# Ranking nanobody variants against a CarD family regulator

The target is a CarD family transcriptional regulator from Anaerovibrio, or possibly one domain of it. The site spans helices and a neighboring loop, with a further patch near the C-terminus.

Target sequence: MLQVGDQVVYPMHGAGEIAGIEECEIMGQVKQYFILQLPVGDIRIMIPTDNADGIGLRQISPPEMLDRVAEVLLDEPERPLGSWNKRFHSNLNRLKTGDILEVAAVIRNLILQDRRKRISGGEKRLLELARQIFVSELSFALKLPTEQAEGWMMEKLDSNHS

Starting nanobody: EVQLVESGGGVVQPGRSLRLSCAASGFRKSNFGLHWVRQAPGKGLEWIGNINVNGRTNYNPSLKSLVTISRDDSTNTLYLQMNSLRAEDTAIYYCARRRYYRGRYRFAYWGKGTLVTVSS

Predicted starting complex, target first:
């Protein structure tokens, strides 16, 4: 059960904290809403308490999950799909899952692809979004500032892919 | 390329101990969890246990008192110590590494296995 003070992840938006619960009337109905505070963009988001699971809201990954994240970043990239369109939509759909392992895999694949041959402008924007989402969760999970969390990610990527 | 090579199998008498080795190459063993799996004649695969990147071990509860998994980072070698061997421990023993691939974990890297026969 999510409650005030919980650190959470909202798919496609990143990590933040439940700052409060408020009652609001929208479309003639009074409902309770979680108030999420996301440091990225300094954004406040209202989510109906009765629909949090439906939108994929979840708690920050535990420390043991970070071992799996590290393994994903260290492992060989996945074979790219044949067409740009298939690659782009596959990557976008994987990010939409909100699964930290899926996000890590997309980032690994795109960074390593970009190093070998420049990726498209669209793919660069997708990578930028994925990095923001991922690093925001790492920052909370590792209890590190954003810059150090990004350093952790890059250390893993660079350790096995030189 | 990733390679896993098991060794140390052979014929052994019941009640004795045996240590199997798995030499790993093509990756740093400390970067990935490593697993032991066995297959007895006519049976399916049975997971024995693993050692995580942090050195923590996990074991199949039915085998926990009989086996110990360890690694030597200096030689990039994984070990399986088996004690009080029984006839039902006769199997091909594999070391394996998992890979996360497009939403799924699976054992993607396997050795060829080493046969252990427990008989008098």
């Amino acid at each position: 059960m999510l409650q005030v003070g919980d650190q959470v992840v909202y798919p496609m938006h990143g990590a933040g904290e439940i700052a409060g619960i408020e009652e609001c009337e929208i479309m003639g109905q009074v409902k309770q809403y979680f108030i999420l505070q996301l440091p990225v963009g300094d954004i406040r988001i209202m989510i109906p308490t009765d629909n949090a699971d439906g939108i994929g809201l979840r708690q920050i990954s535990p420390p043991e999950m970070l071992d799996r994240v590290a393994e994903v970043l260290l492992d060989e990239p996945e074979r790219p799909l044949g067409s740009w369109n298939k690659r782009f939509h596959s990557n976008l759909n994987r990010l939409k899952t909100g699964d930290i392992l899926e996000v890590a895999a997309v980032i690994r694949n795109l960074i390593l692809q970009d190093r070998r041959k420049r990726i498209s402008g669209g793919e660069k924007r997708l990578l930028e979004l994925a990095r923001q989402i991922f690093v925001s969760e790492l920052s909370f999970a590792l209890k590190l500032p954003t810059e150090q969390a990004e350093g952790w990610m890059m250390e893993k990527l660079d350790s096995n892919h030189s | 390329e990733v390679q896993l090579v098991e060794s140390g199998g052979g014929v052994v008498q019941p009640g004795r101990s045996l240590r199997l080795s798995c030499a790993a190459s093509g990756f740093r063993k400390s970067n990935f969890g490593l697993h032991w799996v066995r297959q007895a004649p006519g049976k399916g695969l049975e997971w024995i246990g693993n050692i995580n990147v942090n050195g923590r071990t996990n074991y199949n509860p039915s085998l926990k008192s009989l086996v110990t998994i360890s690694r030597d980072d200096s030689t990039n070698t994984l070990y399986l110590q088996m004690n009080s061997l029984r006839a039902e421990d006769t199997a091909i023993y594999y070391c394996a590494r998992r890979r996360y691939y497009r939403g799924r974990y699976r054992f993607a890297y396997w050795g060829k296995g080493t046969l252990v026969t427990v008989s008098s």

The structures and binding outcomes described here all come from computation, not measurement. Each design is made from, and compared with, the parent sequence, meaning the best so far.

## N52W and R102Y

Q: Binder Asn52 in CDR2 has no steady contact. Arg102 in CDR3 hydrogen-bonds to target Glu78 and Arg79 but lies near positively charged Arg94. What do aromatic replacements do?

A: The design ranks better and becomes the parent sequence. Trp52 rests against target Asp67, Arg68 and Glu71, while Tyr102 keeps the hydrogen bonds and adds packing against Leu81 and Arg94. Added packing or relieved repulsion may contribute, but neither replacement is isolated.

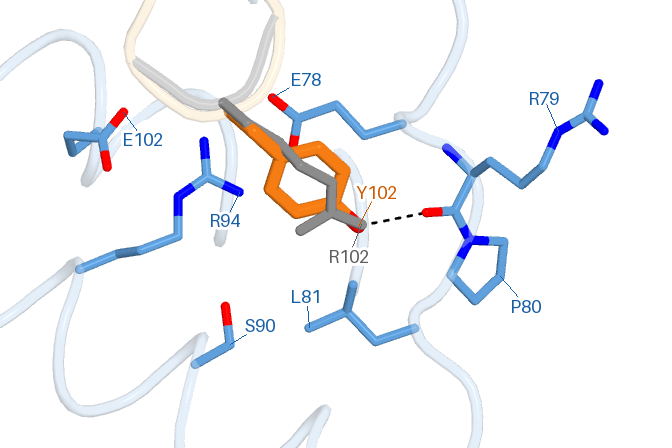
R102Y beside target Glu78, Leu81 and Arg94, with the old side chain gray, the new one orange and target residues blue. These views use one predicted model apiece and draw its polar contacts as dashes; the text goes by what most predictions agree on, which may be fewer bonds.

## Y102K

Q: Binder Tyr102 lies against target Glu78, Leu81 and Arg94 and hydrogen-bonds to the Arg79 backbone. How does lysine compare?

A: It ranks worse, so tyrosine stays. Lysine retains only the Glu78 contacts, suggesting that the wider reach matters.

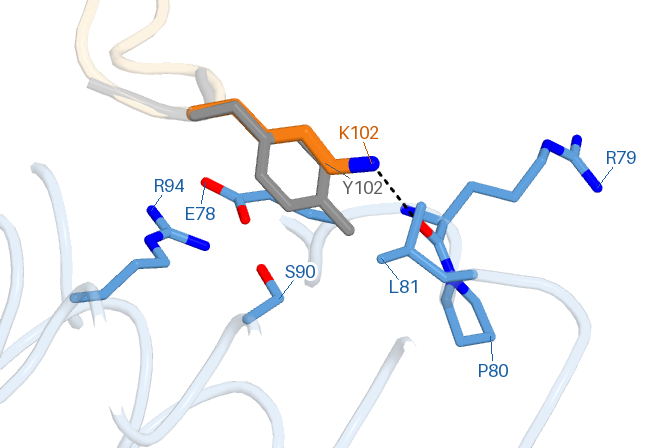
Y102K with target Glu78, Arg79, Leu81 and Arg94.

## W52Y and Y102R

Q: Binder Trp52 covers target Asp67, Arg68 and Glu71, and Tyr102 spans the target loop and Arg94. What happens with tyrosine and arginine, respectively?

A: The ranking is about level, and the parent sequence stands. Tyr52 covers the same residues. Arg102, despite nearby Arg94, keeps the Leu81 and Arg79 contacts that lysine loses, which may explain the tolerance.

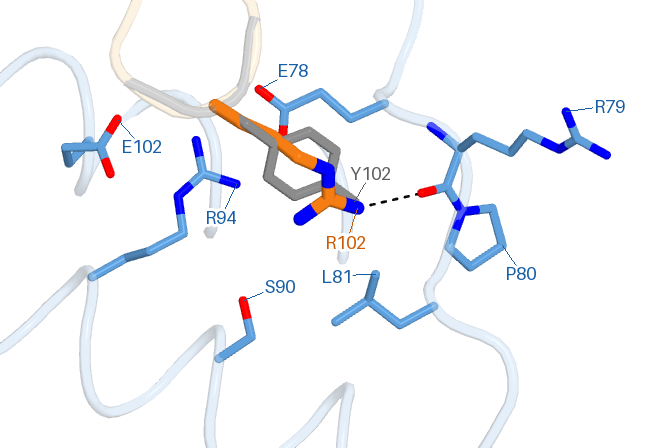
Y102R near target Glu78, Arg79, Leu81 and Arg94.

## G103A

Q: The backbone of binder Gly103 in CDR3 hydrogen-bonds to target Glu102. What does an added methyl group do?

A: The calculation strongly disfavors it, and glycine is kept. No reliable binding pose emerges. The loop may lack room for a side chain here, or need backbone angles that suit glycine.

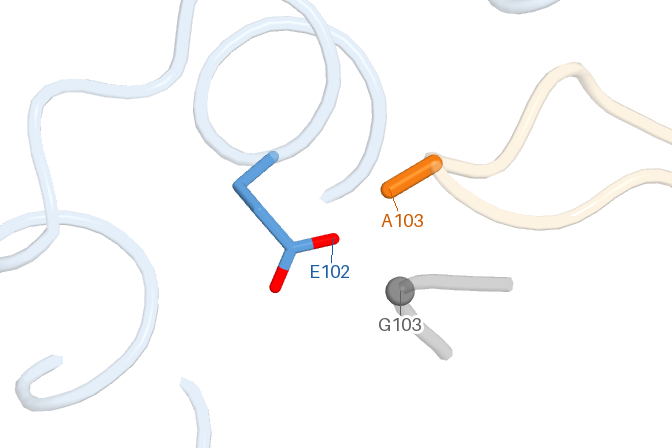
G103A laid onto the parent sequence's pose, beside target Glu102.

## G33E and R98W

Q: Binder Gly33 in CDR1 bonds through its backbone to target Glu71, and Arg98 in CDR3 sits near the like charge of target Arg68. How do glutamate and tryptophan fare?

A: Together they rank far worse and are dropped. Glu33 forms a salt bridge with Arg68, but Trp98 only grazes the target. Binder Trp52 loses contact with Glu71, and binder Arg56 loses its salt bridge to Asp67, so the added bulk may disturb CDR2.

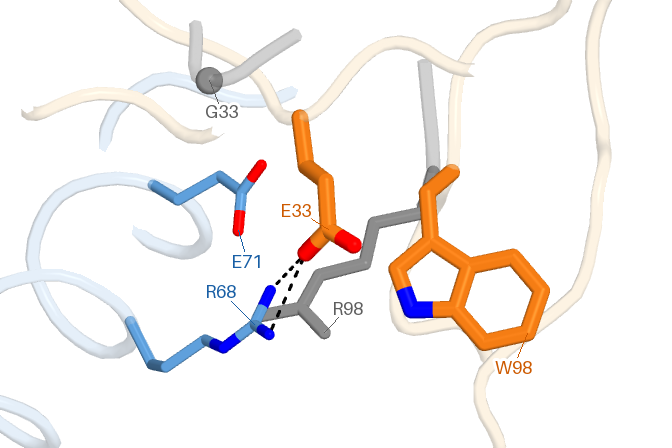
G33E and R98W with target Arg68 and Glu71.

## Y100I and Y102D

Q: Binder Tyr100 in CDR3 nestles against target Val72, Leu101 and Glu102, hydrogen-bonding to the last. Tyr102 meets Glu78, Arg79, Leu81 and Arg94. What follows from isoleucine and aspartate?

A: The pair is expected to hurt greatly and is not kept. The nanobody cannot be placed with confidence. Lost ring packing or an acid near Glu78 could be responsible.

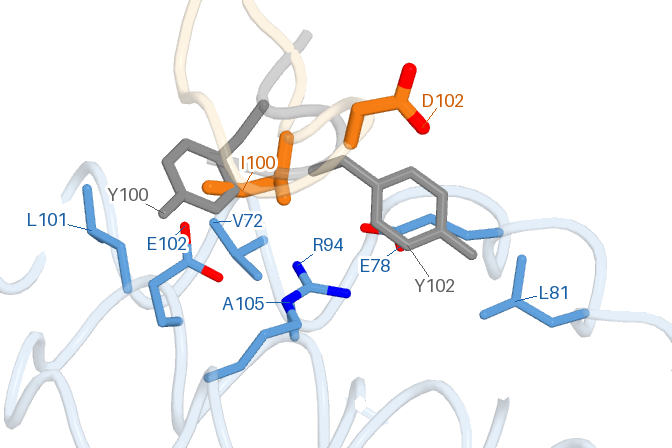
Y100I and Y102D among target Val72, Glu78, Arg94 and Glu102.

## Y101R and Y102T

Q: Binder Tyr101 and Tyr102 both lean on target Glu78 and bond to the Arg79 backbone. How do arginine and threonine compare?

A: They rank far worse, so both tyrosines remain. Arg101 gains a salt bridge to target Asp75 but approaches target Arg108, and Thr102 keeps only its backbone bond to Glu78. Repulsion and lost packing may both count.

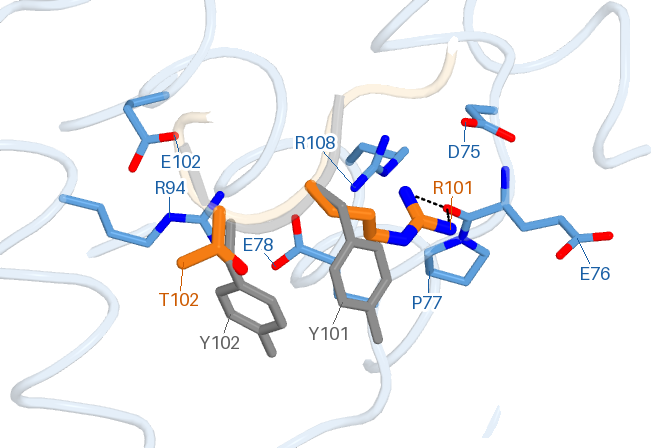
Y101R and Y102T with target Asp75, Glu78, Arg94 and Arg108.

## F32Q

Q: Binder Phe32 in CDR1 touches target Glu71, Leu74 and Asp75. What is the effect of glutamine?

A: The calculation favors it, and it joins the parent sequence. Gln32 touches only Leu74, which binder Val53 now also meets. The contacts do not clearly explain the gain, though an amide may suit these acidic surroundings better than a nonpolar ring.

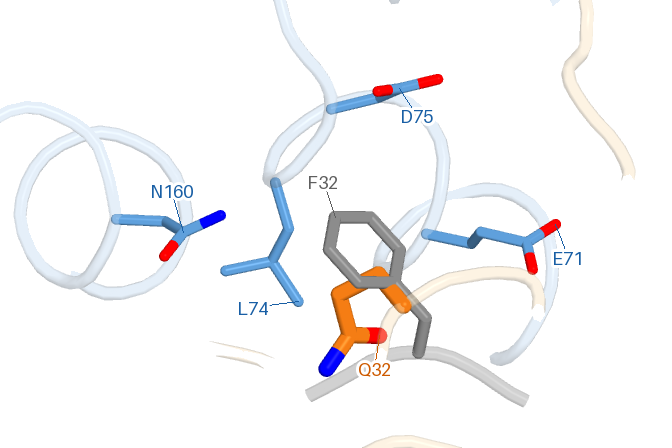
F32Q beside target Glu71, Leu74 and Asp75.

## R99Y and Y105M

Q: In CDR3, binder Arg99 forms a salt bridge with target Asp75 and bonds to the Glu76 backbone, while Tyr105 touches target Leu101. What do tyrosine and methionine do?

A: This design ranks far worse and is set aside. It yields no dependable pose. Removing the charge that pairs with Asp75 is a plausible cause, but methionine may contribute.

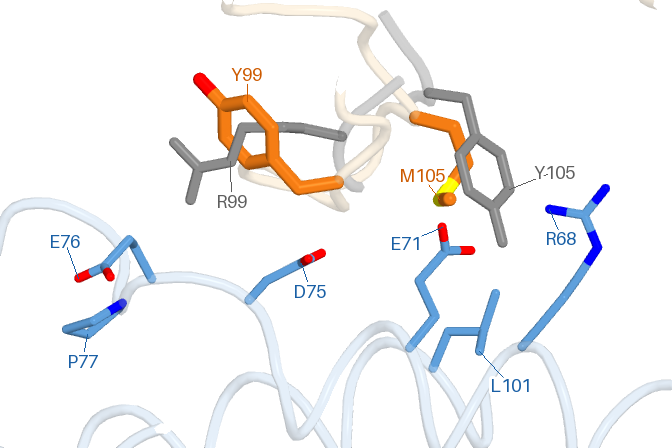
R99Y and Y105M with target Asp75, Glu76 and Leu101.

## W52Y and G103Y

Q: Binder Trp52 covers target Asp67, Arg68 and Glu71, and Gly103 bonds to target Glu102. What if both become tyrosine?

A: The pair is heavily disfavored by the calculation, leaving the parent sequence unchanged. The pose is uncertain. Suspicion falls on position 103, since Tyr52 is tolerated in an earlier design and even alanine in place of Gly103 is costly.

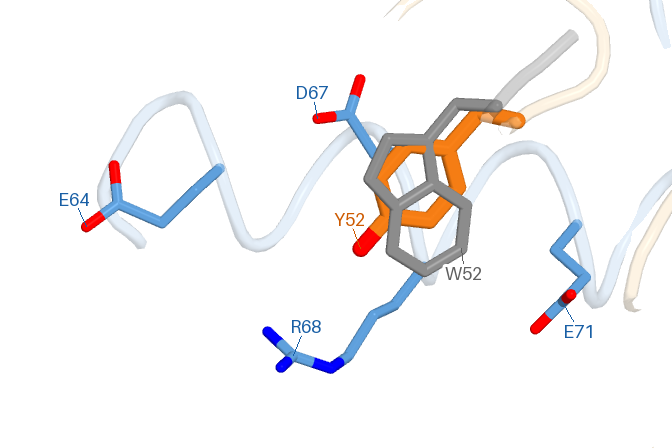
W52Y laid onto the parent sequence's pose, near target Asp67, Arg68 and Glu71.

## R99K and Y102D

Q: Binder Arg99 engages target Asp75 and Glu76, while Tyr102 contacts Glu78, Arg79 and Arg94. How do lysine and aspartate fare?

A: They rank far worse, and neither is retained. As in the other Asp102 design, no trustworthy pose appears. Repulsion from Glu78 would fit both results, although aspartate is never tested alone.

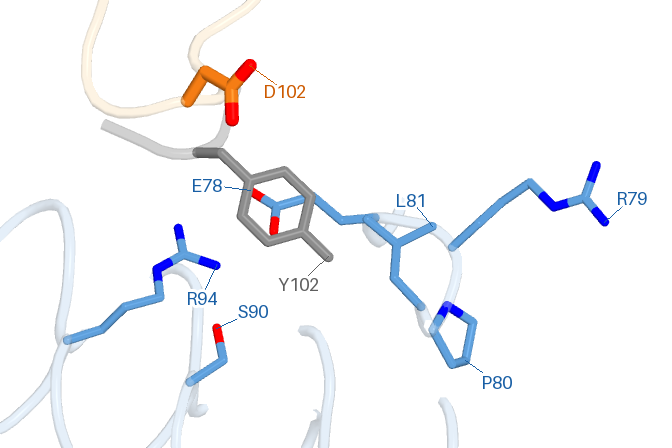
Y102D beside target Glu78, Arg79 and Arg94.

## R99Y and Y105F

Q: Binder Arg99 pairs with target Asp75, and Tyr105 rests on target Leu101. What happens with tyrosine and phenylalanine?

A: These replacements are expected to hurt and are dropped. Phe105 adds contacts with target Arg68, Glu71 and Val72, and Tyr99 bonds to the target loop's backbone. However, position 99 loses its salt bridge and binder Tyr102 lets go of Glu78, which may outweigh the gains.

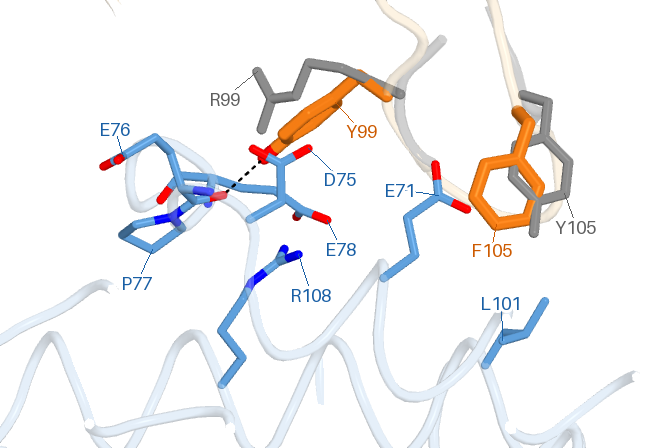
R99Y and Y105F among target Glu71, Asp75, Glu78 and Leu101.

## Y102I

Q: Binder Tyr102 lies against target Glu78 and Arg94 and bonds to the Arg79 backbone. How does isoleucine compare?

A: It ranks far worse, so tyrosine stays. At this position only the backbone bond to Glu78 survives, as with threonine. A short, branched side chain probably cannot reach the other partners.

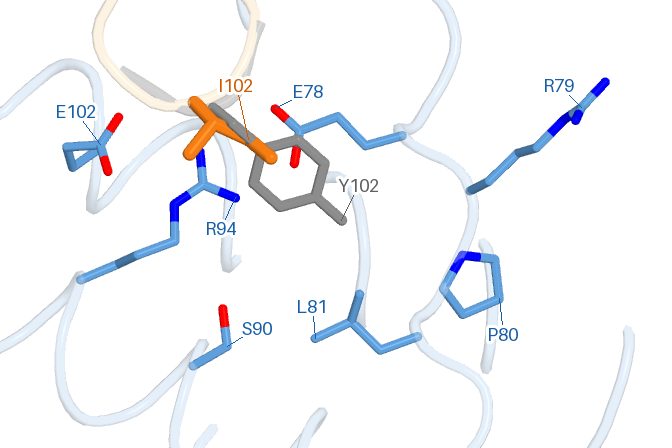
Y102I with target Glu78, Arg79 and Arg94.

## S30L and N31I

Q: In CDR1, binder Ser30 hydrogen-bonds to target Asn160, and Asn31 has no lasting contact. What do hydrophobic replacements do?

A: They are expected to help, and both enter the parent sequence. Leu30 packs against Asn160 and bonds to it through its own backbone, while Ile31 finds no regular partner. The packing may explain the gain, but the replacements are not tested separately.

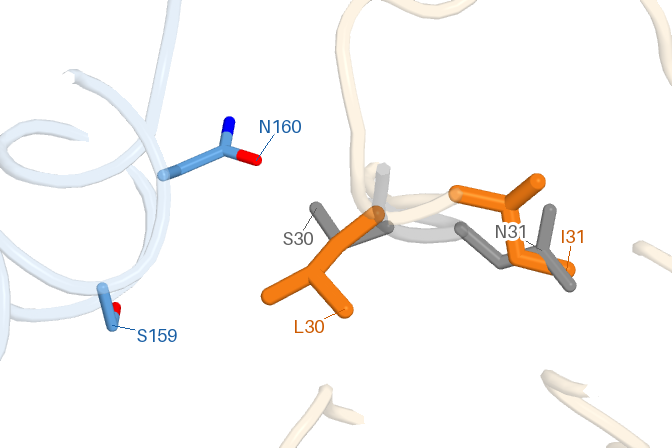
S30L and N31I near target Ser159 and Asn160.

## L30H and Y100L

Q: Binder Leu30 rests on target Asn160, and Tyr100 meets Val72, Leu101 and Glu102. How do histidine and leucine fare?

A: The calculation disfavors this design, and it is not kept. His30 retains the backbone bond without the packing, whereas Leu100 retains the packing without the hydrogen bond to Glu102. Either loss could matter.

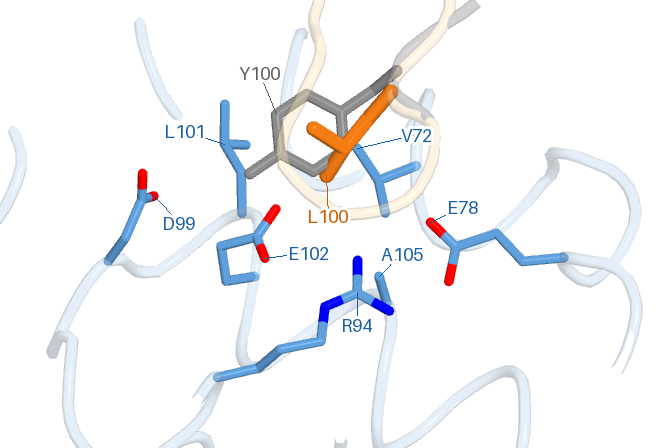
Y100L among target Val72, Leu101 and Glu102.

## W52L

Q: Binder Trp52 spans target Asp67, Arg68 and Glu71. What does leucine do here?

A: Leucine ranks worse, so tryptophan remains. Leu52 reaches only Asp67, and binder Arg98 loses a salt bridge to Glu71. A broad ring, whether tryptophan or tyrosine, seems to cover this helix better.

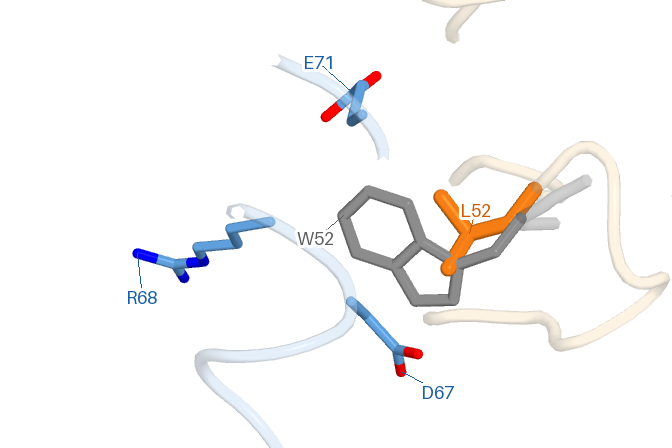
W52L beside target Asp67, Arg68 and Glu71.

## What this target wants from a binder

The best design carries S30L, N31I, F32Q, N52W and R102Y. It ranks far better than the start, with a confidently predicted interface.

Final nanobody: EVQLVESGGGVVQPGRSLRLSCAASGFRKLIQGLHWVRQAPGKGLEWIGNIWVNGRTNYNPSLKSLVTISRDDSTNTLYLQMNSLRAEDTAIYYCARRRYYYGRYRFAYWGKGTLVTVSS

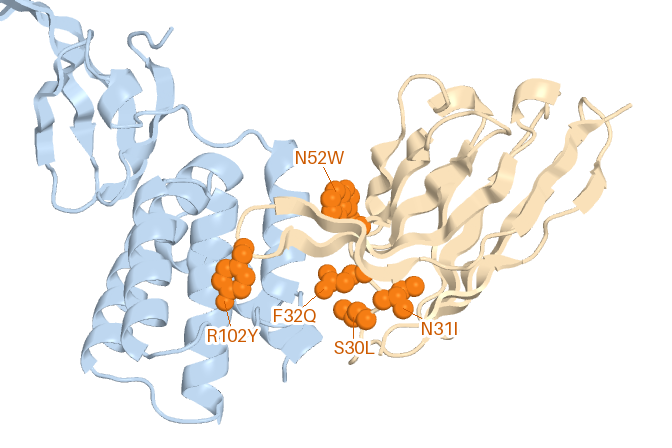
The final complex, with the target pale blue, the binder pale orange and side chains that differ from the start as orange spheres.

The predictions favor a CDR3 that combines positive charge with rings able to hydrogen-bond. Binder Arg97 and Arg99 pair with target Asp75, Tyr100 packs against the helices and bonds to Glu102, and Tyr101 and Tyr102 hold the target loop at Glu78 and Arg79. Arginine also appears tolerated at binder position 102, while 103 is best left as glycine.

Elsewhere in the binder, they favor an aromatic ring at 52, glutamine over phenylalanine at 32, and Leu30 together with Ile31 near the target's C-terminus.

They disfavor lysine or short side chains at 102, a side chain at 103, leucine at 52, and Glu33 combined with Trp98. Designs that replace Arg99, Tyr100 or Tyr101 also rank worse, although each carries a second replacement that may share the blame.